The target is a CARDB domain-containing protein, or possibly one domain of it. The site in question lies mostly on its strands, with a few loop residues alongside.

Target sequence: MSKVLFIDTKTELTLAPGATVHGWWNNASPFNAVWDAQAVPFATGSTATGFNQDTSLEVTRVWRHYTVTEVKPFPQSQTVDTKDETEIHYEVKNIGNSVAKFHVVLSAIYE

The binder is an antibody Fv, which starts as: VH: QVELVQSGAEVKKPGESLKISCKGSGYTFTDYQIGWVRQAPGKGLEWMGIIFPDDSNTRYSPSFQGQVTISADKSISTAYLQWSSLKASDTAMYYCARGPQNHTLSKFDYWGQGTLVTVSS VL: DIALTQPASVSGSPGQSITISCTGTSSDVREDYPFSWYQQHPGKAPKLMIYEDSLRPSGVSNRFSGSKSGNTASLTISGLQAEDEADYYCSSEAIYPPRLVFGGGTKLTVL

Co-folded model of the target and the binder:
């Protein structure tokens, strides 16, 4: 049975026409999931009083970055464990004609 | 009235440890990142890295990875920059600065007053 | 190497307009990524003047404007005043690995 995880970064980002922003999310778990990113504009007045501009945002890239770290489970251990850390990186481009304000929501599908 | 107040100037010898601080006020500290920027005497600005105080996530410039430790104590709205063993080349002004909440590399809208660190024998 | 190149100095007379350039010199600095500009008076912390290539923070005079063409960002100061004499730094992201970079700085002298 597939499971779904949502992560709303909740941070207001501002992006001029034609500009791109790069961001990431650490400790992305489960690491075997399929990740996606969505740009959610504040165009309909959720938190931005008087904001009512036509905005157009494109998620141009989503990718994973892996780091593998060896750790000893205790100081005198003759064995090491591994710790896998995954970051999810994204780019959002403003392909519209107005300054955009938005936040990023990440989703993961996994088993 | 967002404000970042840094600890006072330091005079140290090579090999000594040091931890300098940056206290944020006038905003929700865990909503924003703190970056550290070095400026050697008569030189330009160098980005050292950032911390996201809410989860202690850090990102370092490759030039400073393993050379310094960036940390934060969100219970007292304070970020830190720390050396285990200072070198003469660490003599510089060190600024903290506030950036966006998310894990992005963006603008610094508010800056501390700077902490001058002098390392000499 | 240097990822953002600025002229070492520029000068102008009161009332003139001047432009400071900032050029990405590495493929690591993407044209789509936003540029910021900082003003630093002697002995003072930097102050954000422009972000997202062309946006001004609240409280920054409209005499300061930013633009970008290709891999070159520009800061223009119109109606030059003595108080504008300072060092100016551009900033953008370099992506391999992700890091913020500053240009070498430009000293503006008002004659």
């Amino acid at each position: 049975m597939s499971k779904v995880l949502f992560i709303d970064t909740k941070t207001e980002l501002t992006l001029a026409p034609g500009a791109t922003v790069h961001g990431w999310w650490n400790n992305a778990s489960p690491f075997n999931a399929v990740w996606d990113a969505q740009a959610v504009p504040f165009a309909t007045g959720s938190t931005a009083t008087g904001f009512n501009q036509d905005t157009s945002l494109e998620v141009t890239r989503v990718w994973r970055h892996y780091t593998v770290t060896e750790v000893k489970p205790f100081p005198q251990s003759q064995t090491v464990d591994t710790k896998d850390e995954t970051e999810i990186h994204y780019e959002v481009k403003n392909i519209g004609n107005s300054v955009a304000k938005f936040h990023v929501v990440l989703s993961a599908i996994y088993e | 009235q967002v404000e970042l107040v840094q600890s006072g100037a330091e005079v140290k010898k090579p090999g000594e440890s040091l931890k300098i601080s940056c206290k944020g006020s006038g905003y929700t500290f865990t909503d924003y990142q703190i970056g550290w920027v070095r400026q050697a005497p008569g030189k330009g600005l160098e980005w050292m890295g950032i911390i996201f105080p809410d989860d202690s996530n850090t990102r370092y410039s490759p030039s400073f990875q393993g050379q310094v430790t960036i940390s934060a104590d969100k219970s007292i709205s304070t970020a830190y920059l720390q050396w285990s063993s200072l070198k003469a080349s660490d003599t510089a002004m060190y600024y903290c600065a506030r950036g966006p909440q998310n894990h992005t590399l963006s603008k610094f809208d508010y800056w501390g007053q700077g902490t001058l660190v002098t390392v000499s024998s | 190497d240097i990822a953002l190149t600025q002229p070492a100095s520029v000068s102008g007379s009161p009332g003139q307009s001047i432009t400071i350039s900032c050029t990405g010199t590495s493929s690591d600095v993407r044209e789509d990524y936003p540029f910021s500009w900082y003003q630093q008076h002697p002995g003072k912390a930097p102050k954000l003047m422009i972000y997202e290539d062309s946006l001004r923070p609240s409280g920054v005079s409209n005499r300061f404007s930013g633009s970008k063409s290709g891999n070159t960002a520009s800061l223009t100061i119109s109606g030059l005043q003595a108080e504008d004499e300072a060092d100016y730094y551009c900033s953008s992201e370099a992506i391999y690995p992700p890091r913020l970079v500053f240009g070498g700085g430009t000293k503006l002298t008002v004659l």

Residues are numbered sequentially along each chain, rather than by an antibody convention. All structures, and all judgments of whether binding rises, falls or holds, are computed rather than measured. Each mutant is made from the best design so far, called the parent sequence.

## Light-chain F35I

Does light-chain F35I improve recognition of the target? No; predicted recognition is about the same. Neither phenylalanine nor the smaller isoleucine keeps a contact with the target from this CDR-L1 position. Light-chain D32 gains a hydrogen bond to target T20, without evident benefit, and F35 stays.

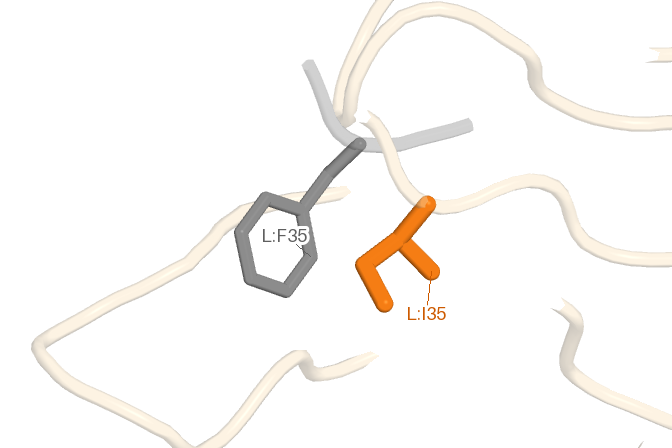
Light-chain F35I, with no target residue near enough to draw; close-ups show the old side chain in gray, the new in orange and target residues in blue. Each close-up shows one of several predicted models, with close polar atoms joined by dashes; the discussion ignores those that don't recur across predictions.

## Light-chain Y96P

Is light-chain Y96P harmful or helpful? Helpful, according to the prediction. The CDR-L3 tyrosine only grazes target R61, and proline makes no lasting contact, so the contacts do not explain the gain. Y96P enters the parent sequence.

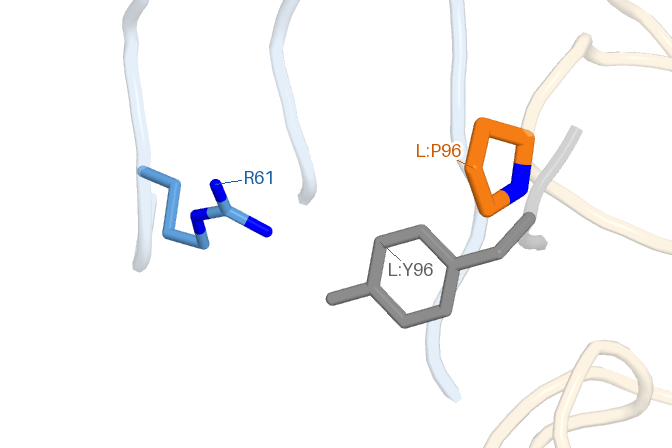
Light-chain Y96P beside target R61.

## Light-chain E93Y

Does light-chain E93Y give the target a stronger partner than the parent sequence? No, a far weaker one is predicted. The CDR-L3 glutamate rests against target H22 and hydrogen-bonds to it, whereas the mutant cannot be placed reliably on the target. Tyrosine may be too bulky here, though that is only an inference. E93 stays.

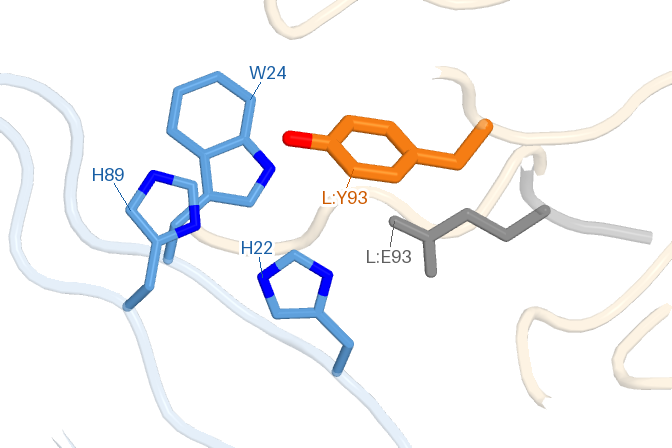
Light-chain E93Y with target H22, W24 and H89.

## Light-chain P96N

Is the antibody a worse binder after light-chain P96N? No, it is expected to bind about as well. Asparagine, like proline, has no stable contact, which suggests that the earlier gain comes from removing tyrosine.

Elsewhere, heavy-chain N57 moves its hydrogen bond from target N26 to W24, and heavy-chain T104 meets target V21, while light-chain E52 and L55 leave target L15 and V99. The parent sequence keeps proline.

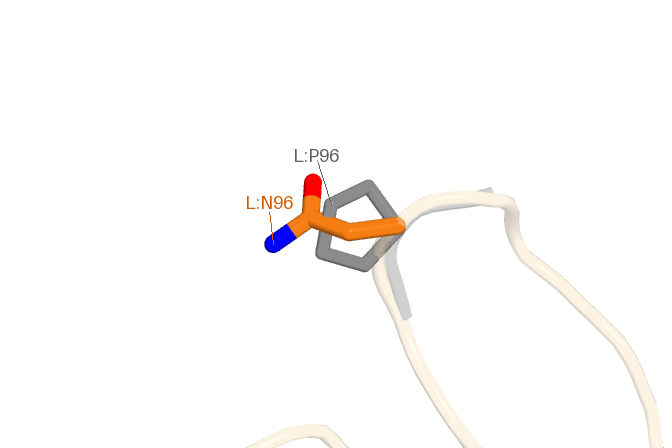
Light-chain P96N, with the old binder laid onto the new pose and no target residue close enough to draw.

## Heavy-chain N57Q

Does the heavy-chain N57Q mutant gain or lose affinity? Neither; computed affinity is conserved. In CDR-H2, asparagine both touches target N26 and hydrogen-bonds to it. The longer glutamine keeps only the touch, so that bond seems dispensable. The replacement is not kept.

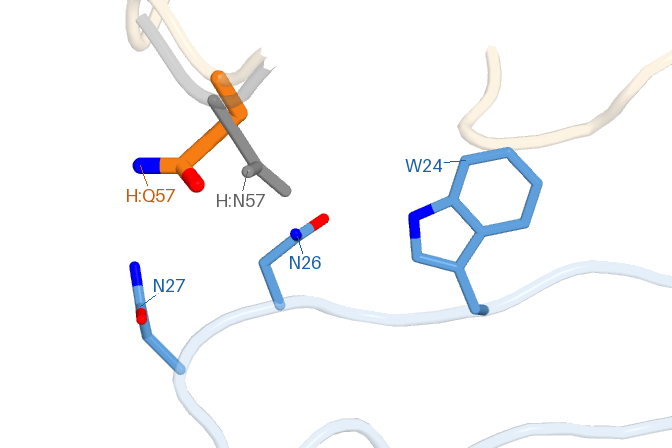
Heavy-chain N57Q with target W24, N26 and N27.

## Heavy-chain H103W

Does heavy-chain H103W confer better recognition? No; modelled recognition is essentially unaffected. The CDR-H3 histidine lies against target L13, G23 and Y90, with a hydrogen bond to Y90. Tryptophan loses that bond but also covers target T11, V21, H22, F102 and V104.

Heavy-chain P100 and L105 reach target L13, and heavy-chain T104 pairs its backbone with target H22. However, light-chain D32 loses its backbone bond with target T20, and light-chain L55 leaves target V99. These changes may cancel out, and H103 stays.

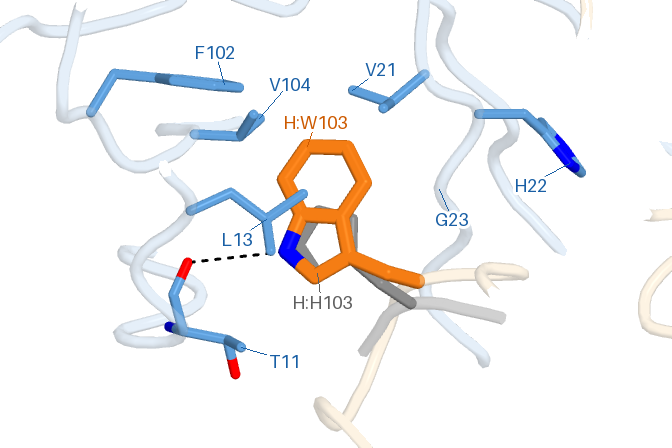
Heavy-chain H103W among target T11, L13, V21, H22, G23, F102 and V104.

## Light-chain D53F

Does light-chain D53F hurt or help? It is predicted to help. Aspartate at this CDR-L2 position has no consistent partner, while phenylalanine settles against target A19. A nonpolar ring plausibly suits alanine's methyl group better than a carboxylate, which is costly to take out of water. D53F is carried forward.

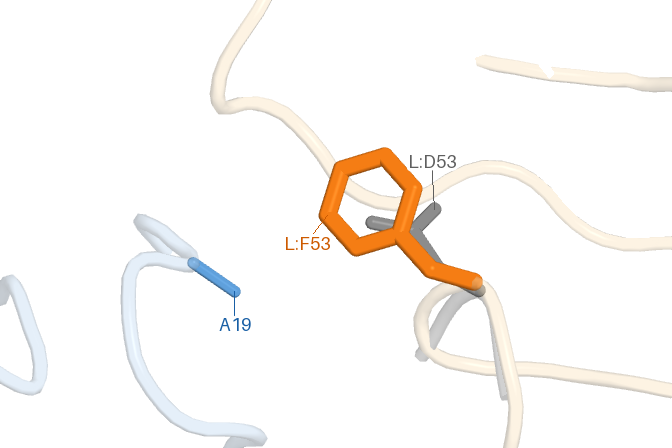
Light-chain D53F beside target A19.

## Light-chain Y33S

Does light-chain Y33S make a stronger partner for the target? No, a weaker one in the model. The CDR-L1 tyrosine lies against target T20, H22 and E91 and hydrogen-bonds to E91. Serine also has a hydroxyl but is probably too short, and it keeps none of these contacts. A new contact between light-chain P34 and target T20 does not compensate, so Y33 stays.

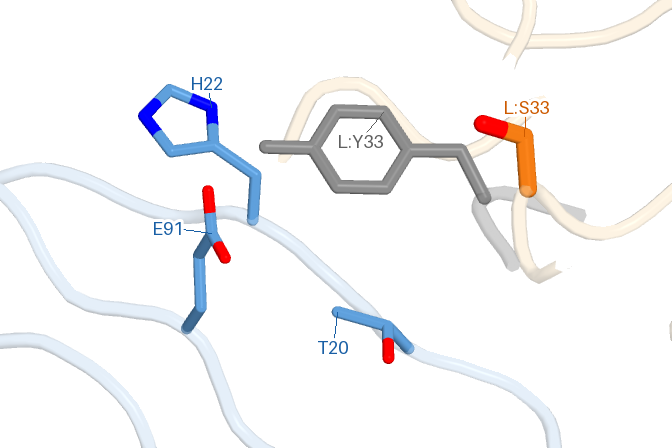
Light-chain Y33S with target T20, H22 and E91.

## Heavy-chain I50W

Is binding worse after heavy-chain I50W? No, it is predicted to be about the same. Both isoleucine and tryptophan lean on target W24 from CDR-H2. The larger ring finds no further partner, so isoleucine seems sufficient and is retained.

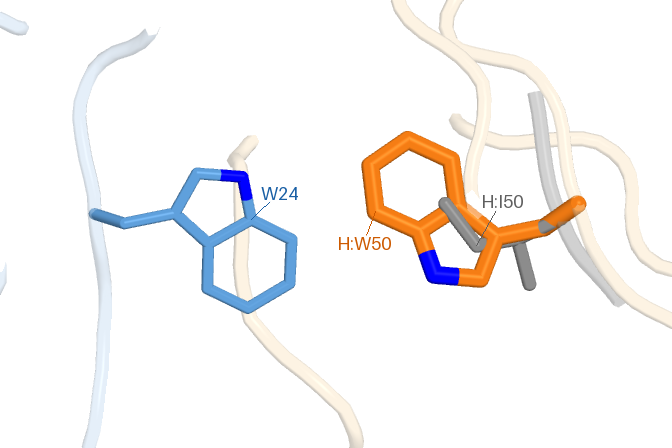
Heavy-chain I50W beside target W24.

## Heavy-chain F52I

Does heavy-chain F52I raise or lower affinity? It raises the computed affinity. Neither side chain holds a contact with the target from this CDR-H2 position, although light-chain I95 now meets target W63. The effect may be indirect, with the smaller residue letting the antibody sit differently. F52I joins the parent sequence.

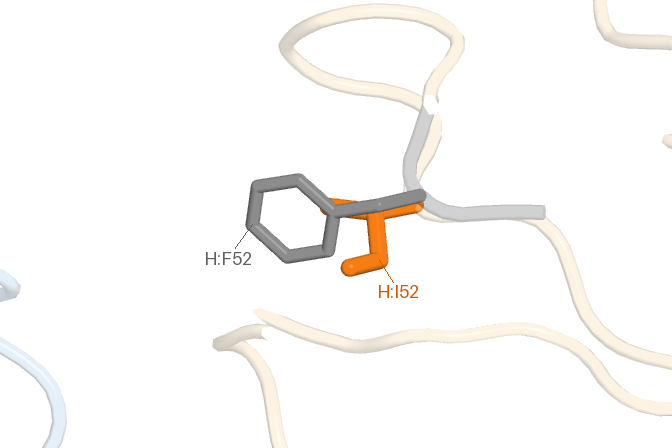
Heavy-chain F52I, with no target residue near enough to show.

## Light-chain R30Q

Is the target recognized better after light-chain R30Q? No; predicted recognition holds level. The CDR-L1 arginine sits near target R61, another positive charge. Neutral glutamine removes that pairing but makes no lasting contact, and light-chain D32 loses a hydrogen bond to target T20. Any relief from repulsion may be small or offset. R30 stays.

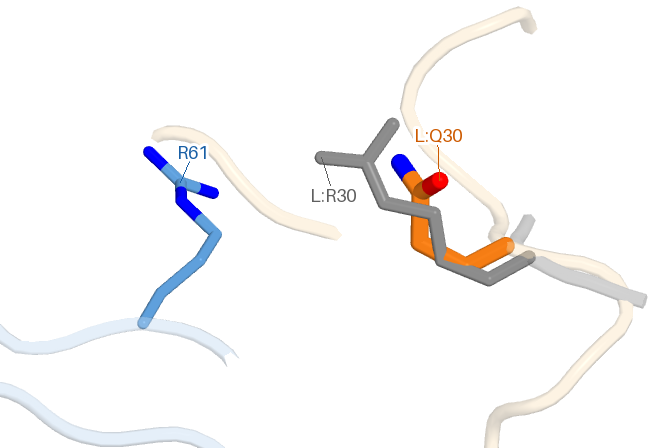
Light-chain R30Q beside target R61.

## Light-chain Y33A

Is light-chain Y33A helpful or harmful? Harmful, by the calculation. Alanine gives up the tyrosine's contacts with target T20, H22 and E91, including the hydrogen bond. CDR-H3 also shifts, as heavy-chain N102 leaves target T11 and takes over from heavy-chain H103 at target W24. Both small replacements fare worse, which suggests that the tyrosine's reach matters, and it is retained.

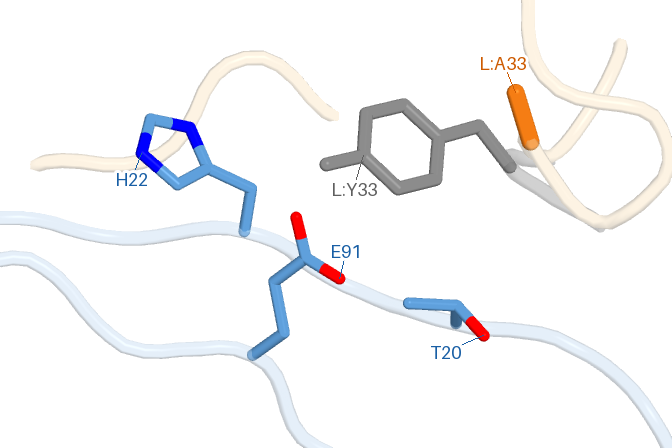
Light-chain Y33A with target T20, H22 and E91.

## Heavy-chain N102R

Does heavy-chain N102R offer the target a stronger partner? No, an equivalent one is expected. The CDR-H3 asparagine touches target T9 and T11 and hydrogen-bonds to T9. Arginine instead pairs its backbone with target W24, rests on W25 and hydrogen-bonds to N26.

Heavy-chain H103 moves from target W24 to T11 and L13, heavy-chain Q101 gains a backbone hydrogen bond to target T11, and heavy-chain N57 loses its bond to target W24. The loop appears to trade comparable contacts, and N102 stays.

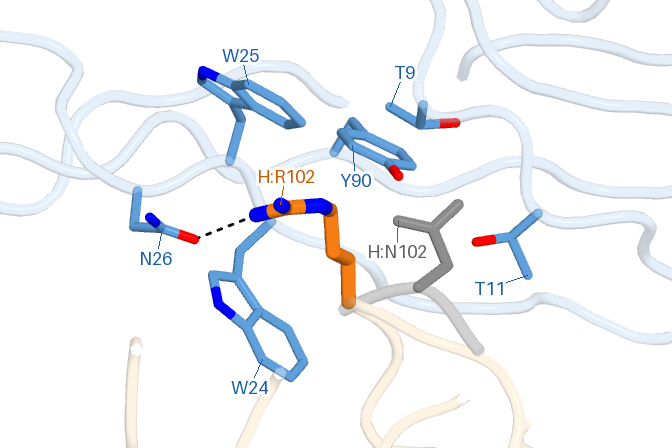
Heavy-chain N102R with target T9, T11, W24, W25, N26 and Y90.

## Heavy-chain H103Y+T104F

Does the antibody bind worse after heavy-chain H103Y+T104F? No, it is predicted to bind better. In the parent sequence, the histidine pairs its backbone with target W24, touches W24 and W25, and hydrogen-bonds to N26, while the threonine merely brushes the site. The new tyrosine lies across target T11, L13, V21, H22, G23 and Y90, with a hydrogen bond to Y90. The phenylalanine pairs its backbone with target H22 and presses against H22 and W24.

Heavy-chain I52, P100 and Q101 gain contacts with target W24, L13 and T11, respectively. Heavy-chain N102 and L105 lose theirs with target T11 and W24, as does light-chain L55 with target V99. Two rings plausibly cover this partly nonpolar surface better, but neither replacement can be credited alone. Both are carried forward.

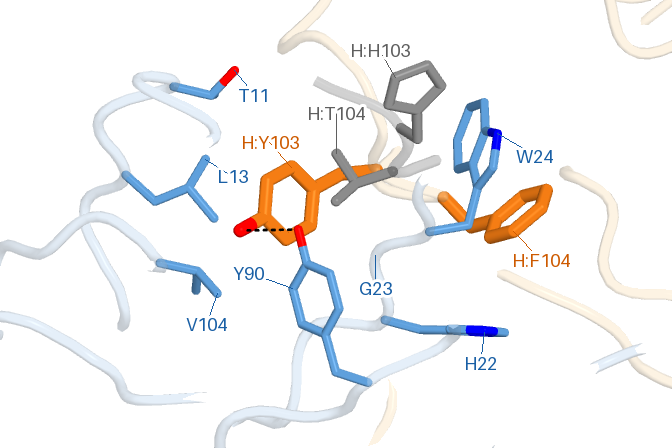
Heavy-chain H103Y+T104F with target T11, L13, H22, G23, W24, Y90 and V104, the old binder laid onto the new pose.

## Light-chain D32N

Is affinity gained or lost with light-chain D32N? Neither; predicted affinity is conserved. The CDR-L1 aspartate forms a salt bridge with target K93 and engages target T20 through packing, backbone pairing and a further hydrogen bond. Asparagine keeps only the backbone pairing, so the other contacts seem to add little overall. D32 stays.

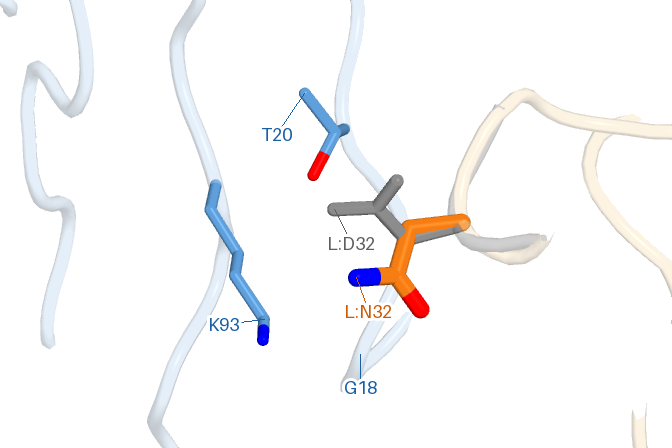
Light-chain D32N with target G18, T20 and K93.

## Light-chain E93H

Does light-chain E93H improve recognition? No; computed recognition is much the same. Like glutamate, histidine touches target H22 and hydrogen-bonds to it. Taken with E93Y, this suggests that fit and hydrogen bonding matter more here than negative charge. The parent sequence is unchanged.

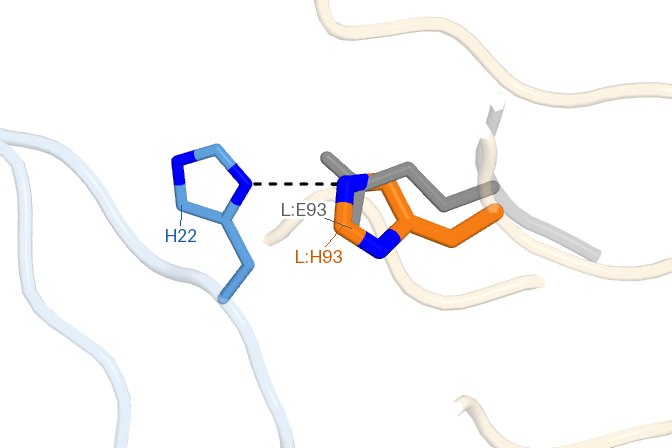
Light-chain E93H beside target H22.

## What the predictions favor

The best design carries light-chain Y96P+D53F and heavy-chain F52I+H103Y+T104F. It is predicted to bind far better than the start, and its interface is modelled with confidence.

Its sequence is: VH: QVELVQSGAEVKKPGESLKISCKGSGYTFTDYQIGWVRQAPGKGLEWMGIIIPDDSNTRYSPSFQGQVTISADKSISTAYLQWSSLKASDTAMYYCARGPQNYFLSKFDYWGQGTLVTVSS VL: DIALTQPASVSGSPGQSITISCTGTSSDVREDYPFSWYQQHPGKAPKLMIYEFSLRPSGVSNRFSGSKSGNTASLTISGLQAEDEADYYCSSEAIPPPRLVFGGGTKLTVL

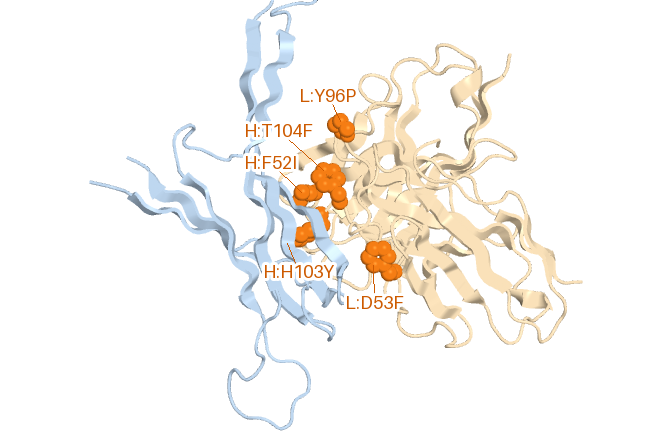
The whole final complex, with the target in pale blue, the binder in pale orange and side chains that differ from the start as orange spheres.

The predictions favor a binder that covers the target strand from A19 to W25 with aromatic side chains and backbone hydrogen bonds. Heavy-chain Y103 and F104, as a pair, cover the area around target H22, W24 and Y90. Light-chain Y33 spans target T20 and E91, and light-chain F53 gives target A19 a nonpolar partner. Light-chain position 93 does best with a moderately sized hydrogen-bonding partner for target H22, either glutamate or histidine.

The choices to avoid are small residues at light-chain 33, tyrosine at light-chain 93 or 96, and phenylalanine rather than isoleucine at heavy-chain 52. Removing the charge at light-chain 30 or 32 changes little, and tryptophan at heavy-chain 50 or 103 brings no predicted gain, so added bulk is favored only at particular places on this surface.